The surface that the binder covers on this target, a tail assembly protein, is built from helices, with a greasy groove running through its middle and charged and polar residues along its edges. Proteins of this family help build the tails of bacterial viruses. The binder is a nanobody, a single antibody domain that reaches its target mainly through three loops, CDR1, CDR2 and CDR3. Everything here, structures and outcomes alike, is a computer prediction from a model's own scoring of the interface; nothing has been measured.

Target sequence: MNTFTVNGKEYKAKAFDFNLVCDLEDMGISLEQAGKKPMSMVRAYFGLCAEKGIKFAGKEMEAHIIGGGTFDDIMSAISDEMEKSDFFRSLKKKAETEDAENQTEAK

Starting nanobody sequence: QVQLVESGGGLVQVGGSLRLSCVVSGSHIGMAILGWYRQAPGKRREMVADINLIGRTNYAGSVKGRFTISRDNAKKTSYLQMNNVKPEDTGVYYCRLQGLSTYWGQGTQVTVSS

Predicted starting complex, target first:
């Protein structure tokens, strides 16, 4: 079972399925933008895993960092769930195909 | 501590091919944007290619159709496949990891000779 710790508490990592991706988008985080907004992505993902709102997630992440914690555990959990996900893998495969076709069509 | 180590650089003939690799240690790359930049003597470092977490790619116009960036998250590695190289491709190639922070490799020299 994939877990991570924030501010001394353990949480279950959520799978990167269609519903999770939709929930992230509803919170304002598209997957294309997630790499450019890593703290926002972490806060949104953690909020979903904790089944709480963004303000709770933000306060807990802040306390975690101030208390000497790092982002390593939650980012490892996110990375692991991305690697496990057949849905996420399919999104990557589709994106790679589209970019390859656009590159060959563009001179 | 985060380290990016490039390899695969060297001397290549005009029209030839070369594959650069960048191995990341000390960080998770799943959410990161991975990139390759290059710098010729006397010029500014310029973007060559990048690839985001879902595999979307961007290329400088001068390398489109000739270079391909890819990533292998399980190996924490990004690749730059350089085909049909030209003299203007000569320079030091740097890998870049953009996550919570931005990290750069030390660079690998690519020299295109006729």

Residues are counted sequentially along each chain as shown, not by an antibody numbering scheme.

In the starting model, M31 of the binder's CDR1 sits in the groove against the target's P38, M41, M75, I78 and M82. L100 of CDR3 joins it there, against P38, M39, F71 and M75. I33 lies on G35 and K36, while I54 of CDR2 covers L31, E32 and F88. Toward the charged edge, the binder's R56 forms salt bridges with E32, E98 and D99, T57 hydrogen-bonds to D99, and Y59 rests on Q103. Each round below changes the best design so far and is compared with it.

The first round is G30Y, in CDR1. G30 has no side chain, but its backbone hydrogen-bonds to the target's S79. The mutant is predicted to bind much worse, so G30 stays. Y30 lies against S79 and E83, and the backbone bond is gone. Those contacts alone do not explain so large a drop.

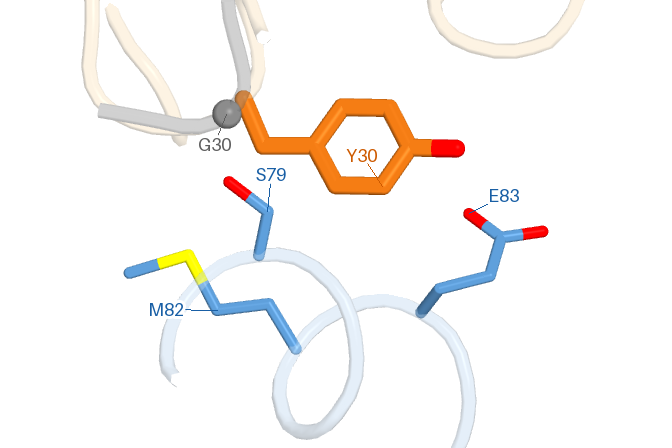
G30Y, with the old side chain in gray, the new one in orange and the target's S79, M82 and E83 in blue. These views use one predicted model apiece and draw its polar contacts as dashes; the text goes by what most predictions agree on, which may be fewer bonds.

The second round combines three CDR2 mutations: N52V, G55P and Y59Q. N52 makes only slight contact with E32, G55 skims K92, A95, E96 and D99, and Y59 covers Q103. Together they are predicted to weaken binding, and the starting design is kept. P55 now rests on K92, A95 and E96, but V52 finds no lasting partner and Q59 has only a light hold on Q103. M31 also loses P38. The shared result cannot be pinned on any one of the three.

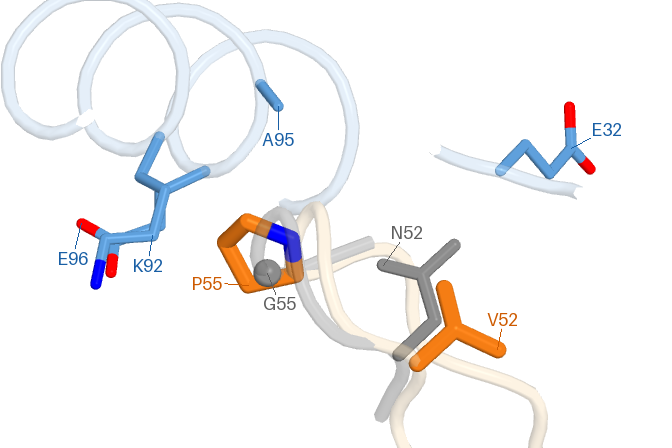
N52V and G55P beside the target's E32, K92, A95 and E96.

G55N changes that same CDR2 glycine alone, which starts with only loose contact with the target. The design comes out ahead in the prediction and becomes the best design so far. N55 lies on K92 and E96 and hydrogen-bonds to E96, while the neighboring L53 picks up F88. A likely reason is that a polar side chain can bond with the charged E96, where glycine has none to offer.

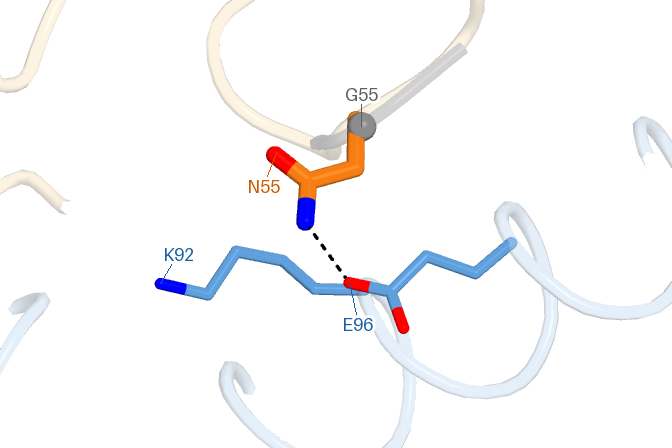
G55N beside the target's K92 and E96.

L100Y turns to CDR3, where L100 fills part of the groove against P38, M39, F71 and M75. This mutation is expected to hurt, and L100 is retained. Y100 keeps F71 and M75 but gives up P38 and M39. Tyrosine's hydroxyl is probably a poor match for such a greasy pocket.

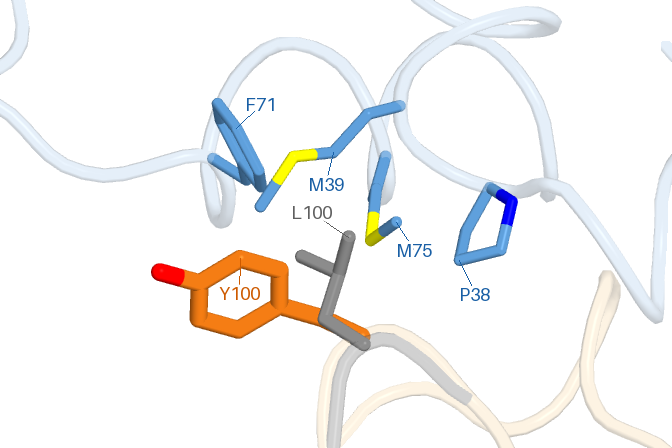
L100Y among the target's P38, M39, F71 and M75.

N55M returns to CDR2, replacing the asparagine that touches K92 and E96 and hydrogen-bonds to E96. Predicted binding is reduced, so N55 remains. M55 still lies on both residues, but it cannot make that hydrogen bond. Nearby, R56 loses its salt bridge with D99 and T57 its backbone bond to the same residue. Losing polar partners at a charged edge is a plausible cause.

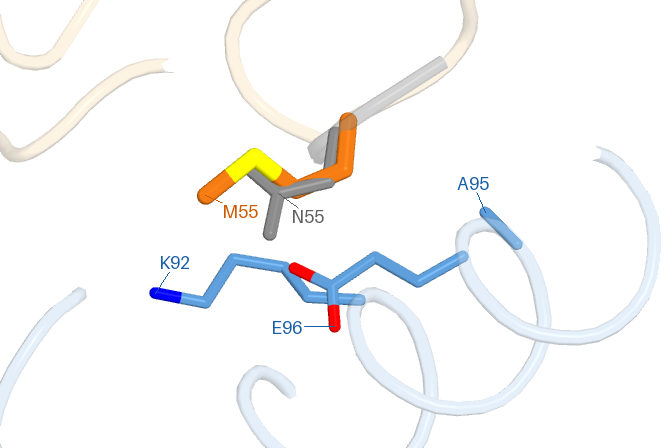
N55M near the target's K92, A95 and E96.

Another round makes three mutations at once: I33H, I54R and L100Q. I33 covers G35 and K36, I54 covers L31 and F88, and L100 lies in the groove against P38, M39, F71 and M75. The triple mutant comes out far behind in the prediction and is dropped. The model does not place the new side chains reliably, so there are no contacts to interpret. All three swaps put polar or charged groups where greasy ones had been, which may be the trouble, but their effects cannot be separated.

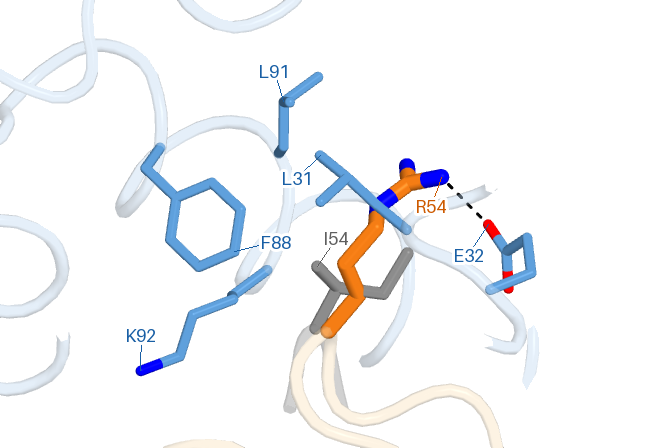
I54R, with the target's L31, E32, F88, L91 and K92 around it.

L100F exchanges one greasy CDR3 side chain for a larger, aromatic one, at the position that meets P38, M39, F71 and M75. Predicted binding is essentially unchanged, and the design with L100 is kept. F100 holds all four contacts and adds V42. The pocket seems to accept either side chain, presumably because both are nonpolar.

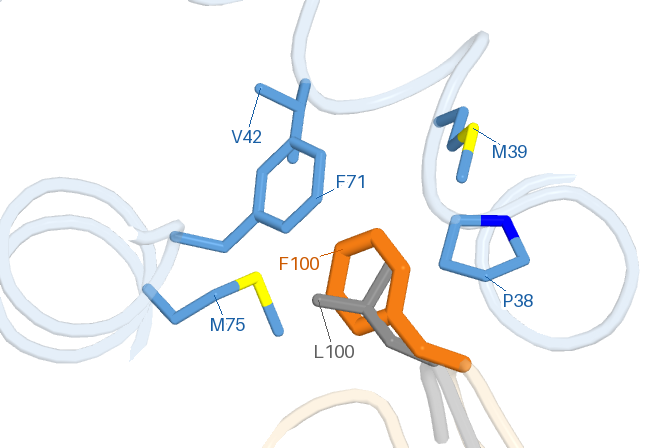
L100F with the target's P38, M39, V42, F71 and M75.

The following round joins G30Y, G99L and L100F. G30 again offers its backbone bond to S79, G99 only grazes P38, and L100 fills its usual place in the groove. The combination is predicted to bind better and becomes the best design so far. Y30 rests on S79, M82 and E83, L99 reaches M75, and F100 adds V42. H28 gains M75 and a side-chain hydrogen bond to the backbone of D72. More greasy surface in the groove is a reasonable explanation, though the round does not show how much each mutation contributes.

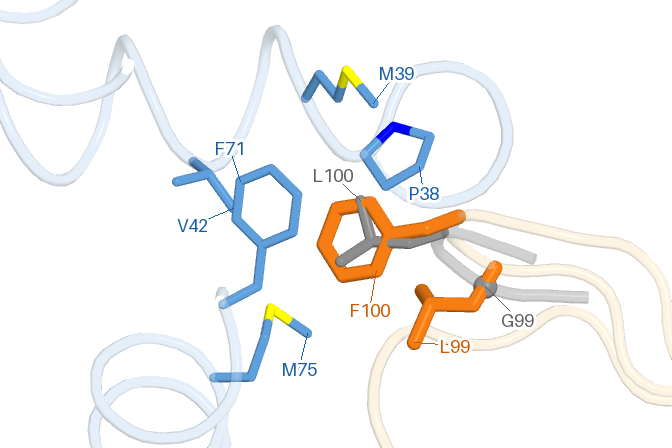
G99L and L100F beside the target's P38, M39, V42, F71 and M75.

N55W comes back to the CDR2 position where asparagine touches K92 and hydrogen-bonds to E96. This mutation is predicted to strengthen binding, and W55 is carried forward. The tryptophan gives up E96 and lies on F88 and K92 instead. Y59 gains a hydrogen bond to D99, while R56 loses its salt bridge with E98. The broad aromatic surface against F88 probably outweighs the lost polar contacts.

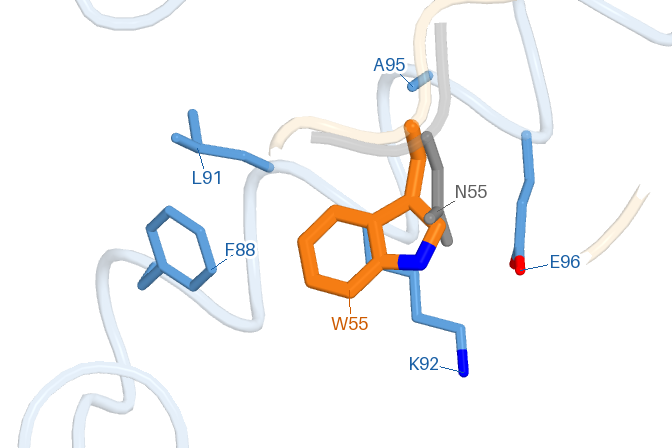
N55W among the target's F88, L91, K92, A95 and E96.

W55F keeps an aromatic ring at this position but makes it smaller, where W55 lies on F88 and K92. The prediction shows no real difference, and W55 stays. F55 meets the same two residues, which suggests that aromatic character matters more here than the full size of tryptophan.

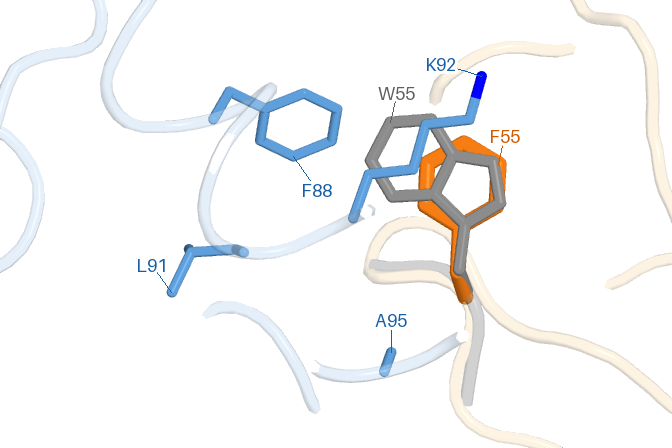
W55F near the target's F88, L91, K92 and A95.

I33V, T57D and Y59S are then made together. I33 lies on G35 and K36, T57 hydrogen-bonds to D99, and Y59 bonds to both D99 and Q103. The trio is predicted to bind much worse and is set aside. V33 keeps only G35, S59 holds nothing steadily, and D57 sits close to D99. Two negative charges side by side should repel, making D57 a suspect, but the three effects remain tangled.

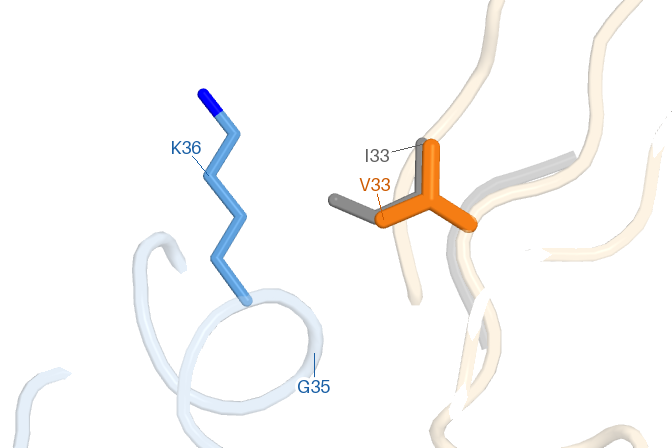
I33V over the target's G35 and K36.

W55R puts a positive charge where the tryptophan covers F88 and K92. The outcome is a large predicted loss, and W55 is kept. R55 does form a salt bridge with E96, but it also lies close to K92, another positive charge, and no longer touches F88. Repulsion from K92 and the missing aromatic contact together offer a likely reason.

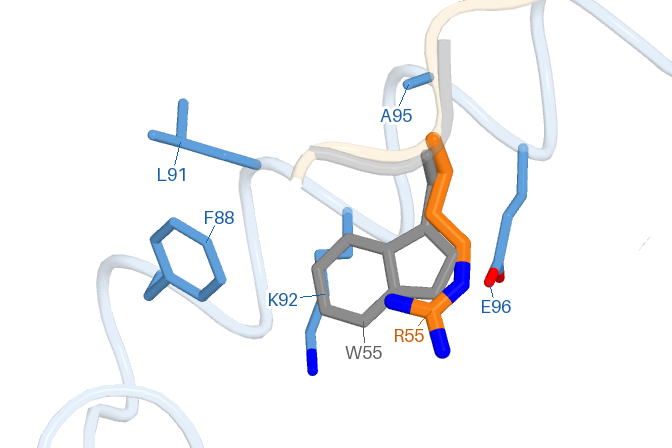
W55R near the target's F88, L91, K92, A95 and E96.

The next three mutations are I54F, L99A and F100S. I54 covers L31, E32 and F88, L99 touches M75, and F100 lies deep in the groove. Predicted binding is sharply reduced, and the design is not adopted. The new side chains have no reliable placement, so the contacts cannot say why. Smaller side chains at 99 and 100 would leave less greasy surface, but the blame cannot be divided.

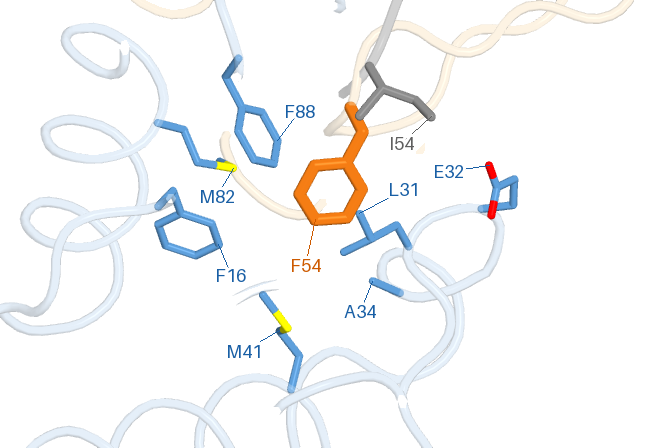
I54F with the target's F16, L31, E32, A34, M41, M82 and F88.

I33Q changes one CDR1 residue, the isoleucine resting on G35 and K36. It falls behind in the prediction, so I33 remains. Q33 keeps no lasting contact with the target, and I54 loses F88 while F100 loses V42. A polar side chain probably suits this spot less well than a greasy one.

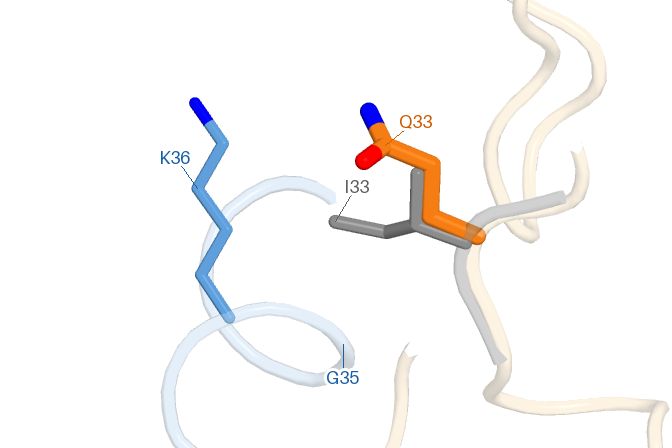
I33Q above the target's G35 and K36.

M31W, L53Y and L99Y enlarge three side chains together. M31 lies among P38, M41, M75, I78 and M82, L53 touches A34, and L99 touches M75. The result is expected to hurt binding badly, and the design is rejected. W31 loses P38, but Y53 gains several partners, including a hydrogen bond to the backbone of L31, and Y99 keeps M75. These contacts do not account for the drop. Crowding is possible, since H28 loses D72 and M75, and I33 loses G35.

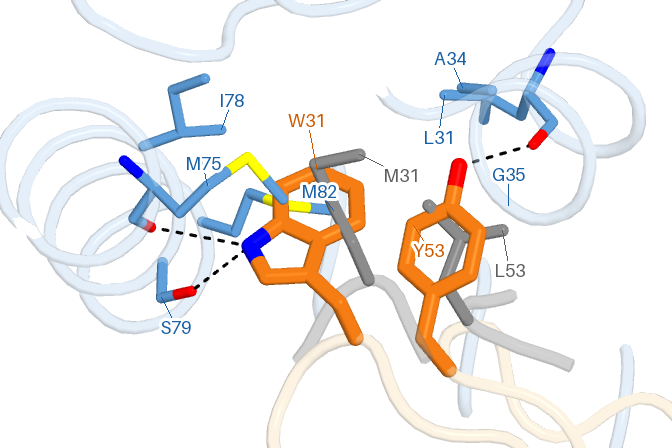
M31W and L53Y with the target's L31, A34, G35, M75, I78, S79 and M82.

Y59G removes a whole CDR2 side chain, one that hydrogen-bonds to D99 and Q103. Even so, predicted binding holds level, and Y59 stays in the design. G59 touches nothing steadily, and the backbone bonds from framework residues G65 and F67 to Q103 vanish too. Those edge contacts appear to add little in this model.

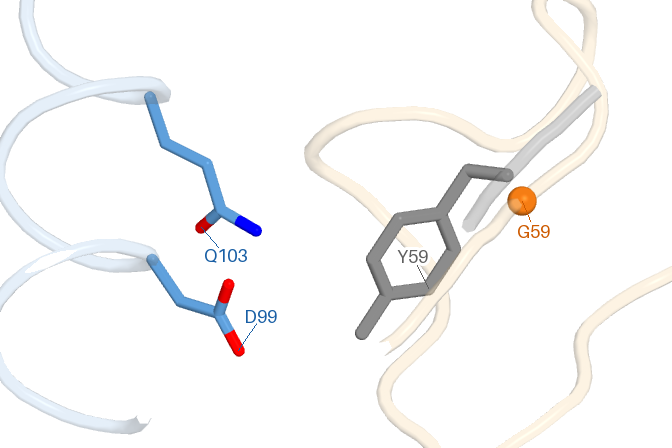
Y59G beside the target's D99 and Q103.

L99G takes away the CDR3 leucine that lies on M75. The mutant is predicted to bind worse, so L99 is retained. G99 only brushes P38, and H28 loses its hydrogen bond to D72. This isolates a predicted benefit for leucine over glycine in this design, most likely from its greasy contact with M75.

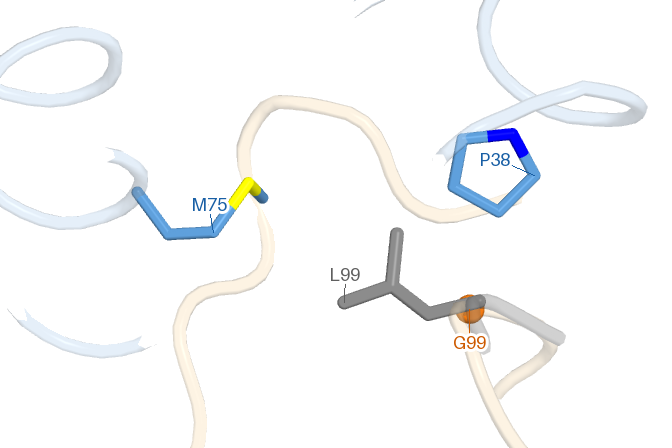
L99G beside the target's P38 and M75.

M31P alters the methionine in the middle of the groove, which touches P38, M41, M75, I78 and M82. A steep predicted loss follows, and M31 is kept. P31 reaches only M75, and Y30 loses its hydrogen bond to E83. The smaller proline probably fills the groove poorly.

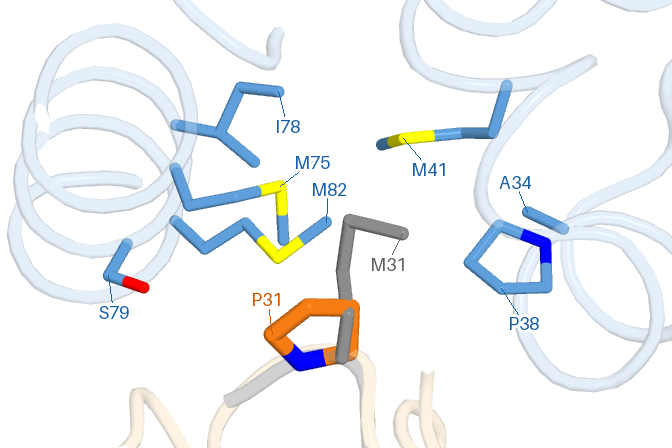
M31P among the target's A34, P38, M41, M75, I78, S79 and M82.

R56T replaces a charged CDR2 side chain that forms a salt bridge with E32. The two designs are predicted to be about equal, and R56 stays. T56 still touches E32 and hydrogen-bonds to it, so a polar contact may be enough here.

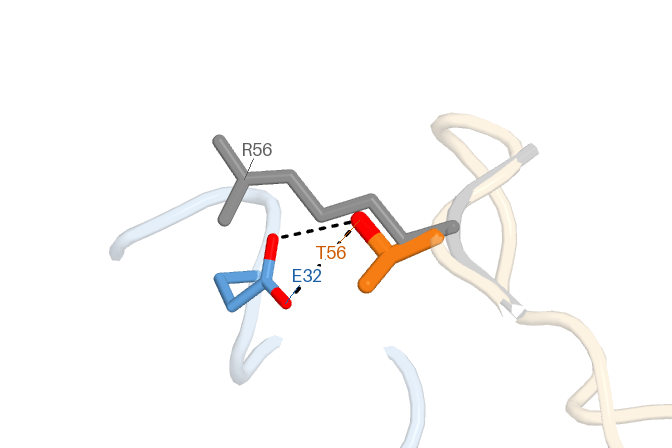
R56T beside the target's E32.

The best design overall is therefore the one that arose with N55W. It differs from the start by G30Y, G55W, G99L and L100F, and is predicted to bind far better than the starting nanobody.

Best design sequence: QVQLVESGGGLVQVGGSLRLSCVVSGSHIYMAILGWYRQAPGKRREMVADINLIWRTNYAGSVKGRFTISRDNAKKTSYLQMNNVKPEDTGVYYCRLQLFSTYWGQGTQVTVSS

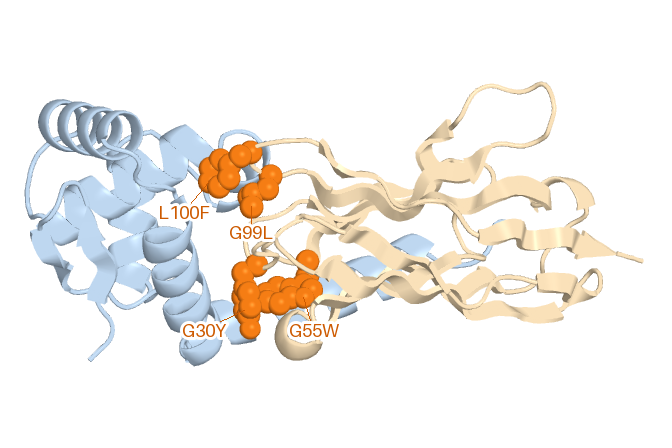
The whole complex, with the target in pale blue, the binder in pale orange and the changed side chains as orange spheres.

What this target wants, as far as the predictions go, is a greasy core with a well-chosen rim. At position 31 they favor methionine, which fills the groove between P38 and M82; proline costs a great deal. Position 100 calls for a nonpolar side chain, leucine or phenylalanine, and tyrosine does worse. Leucine at 99 is favored over glycine once its present neighbors are in place. Isoleucine at 33 is favored over glutamine. Isoleucine at 54 also belongs to the greasy contact, but its replacements were tested only in company, so its own weight is unknown.

Position 55 favors an aromatic ring against F88 and K92. Asparagine is a lesser choice that still improves on glycine, methionine falls behind asparagine, and arginine, close to K92, is best avoided. Tyrosine at 30 depends on its setting: it does badly alone in the starting design, yet is part of a combination that gains. At the charged edge, 56 and 59 tolerate change, so their polar contacts deserve less weight than their number suggests. An acidic residue at 57, facing D99, looks risky, though it was tried only alongside other mutations.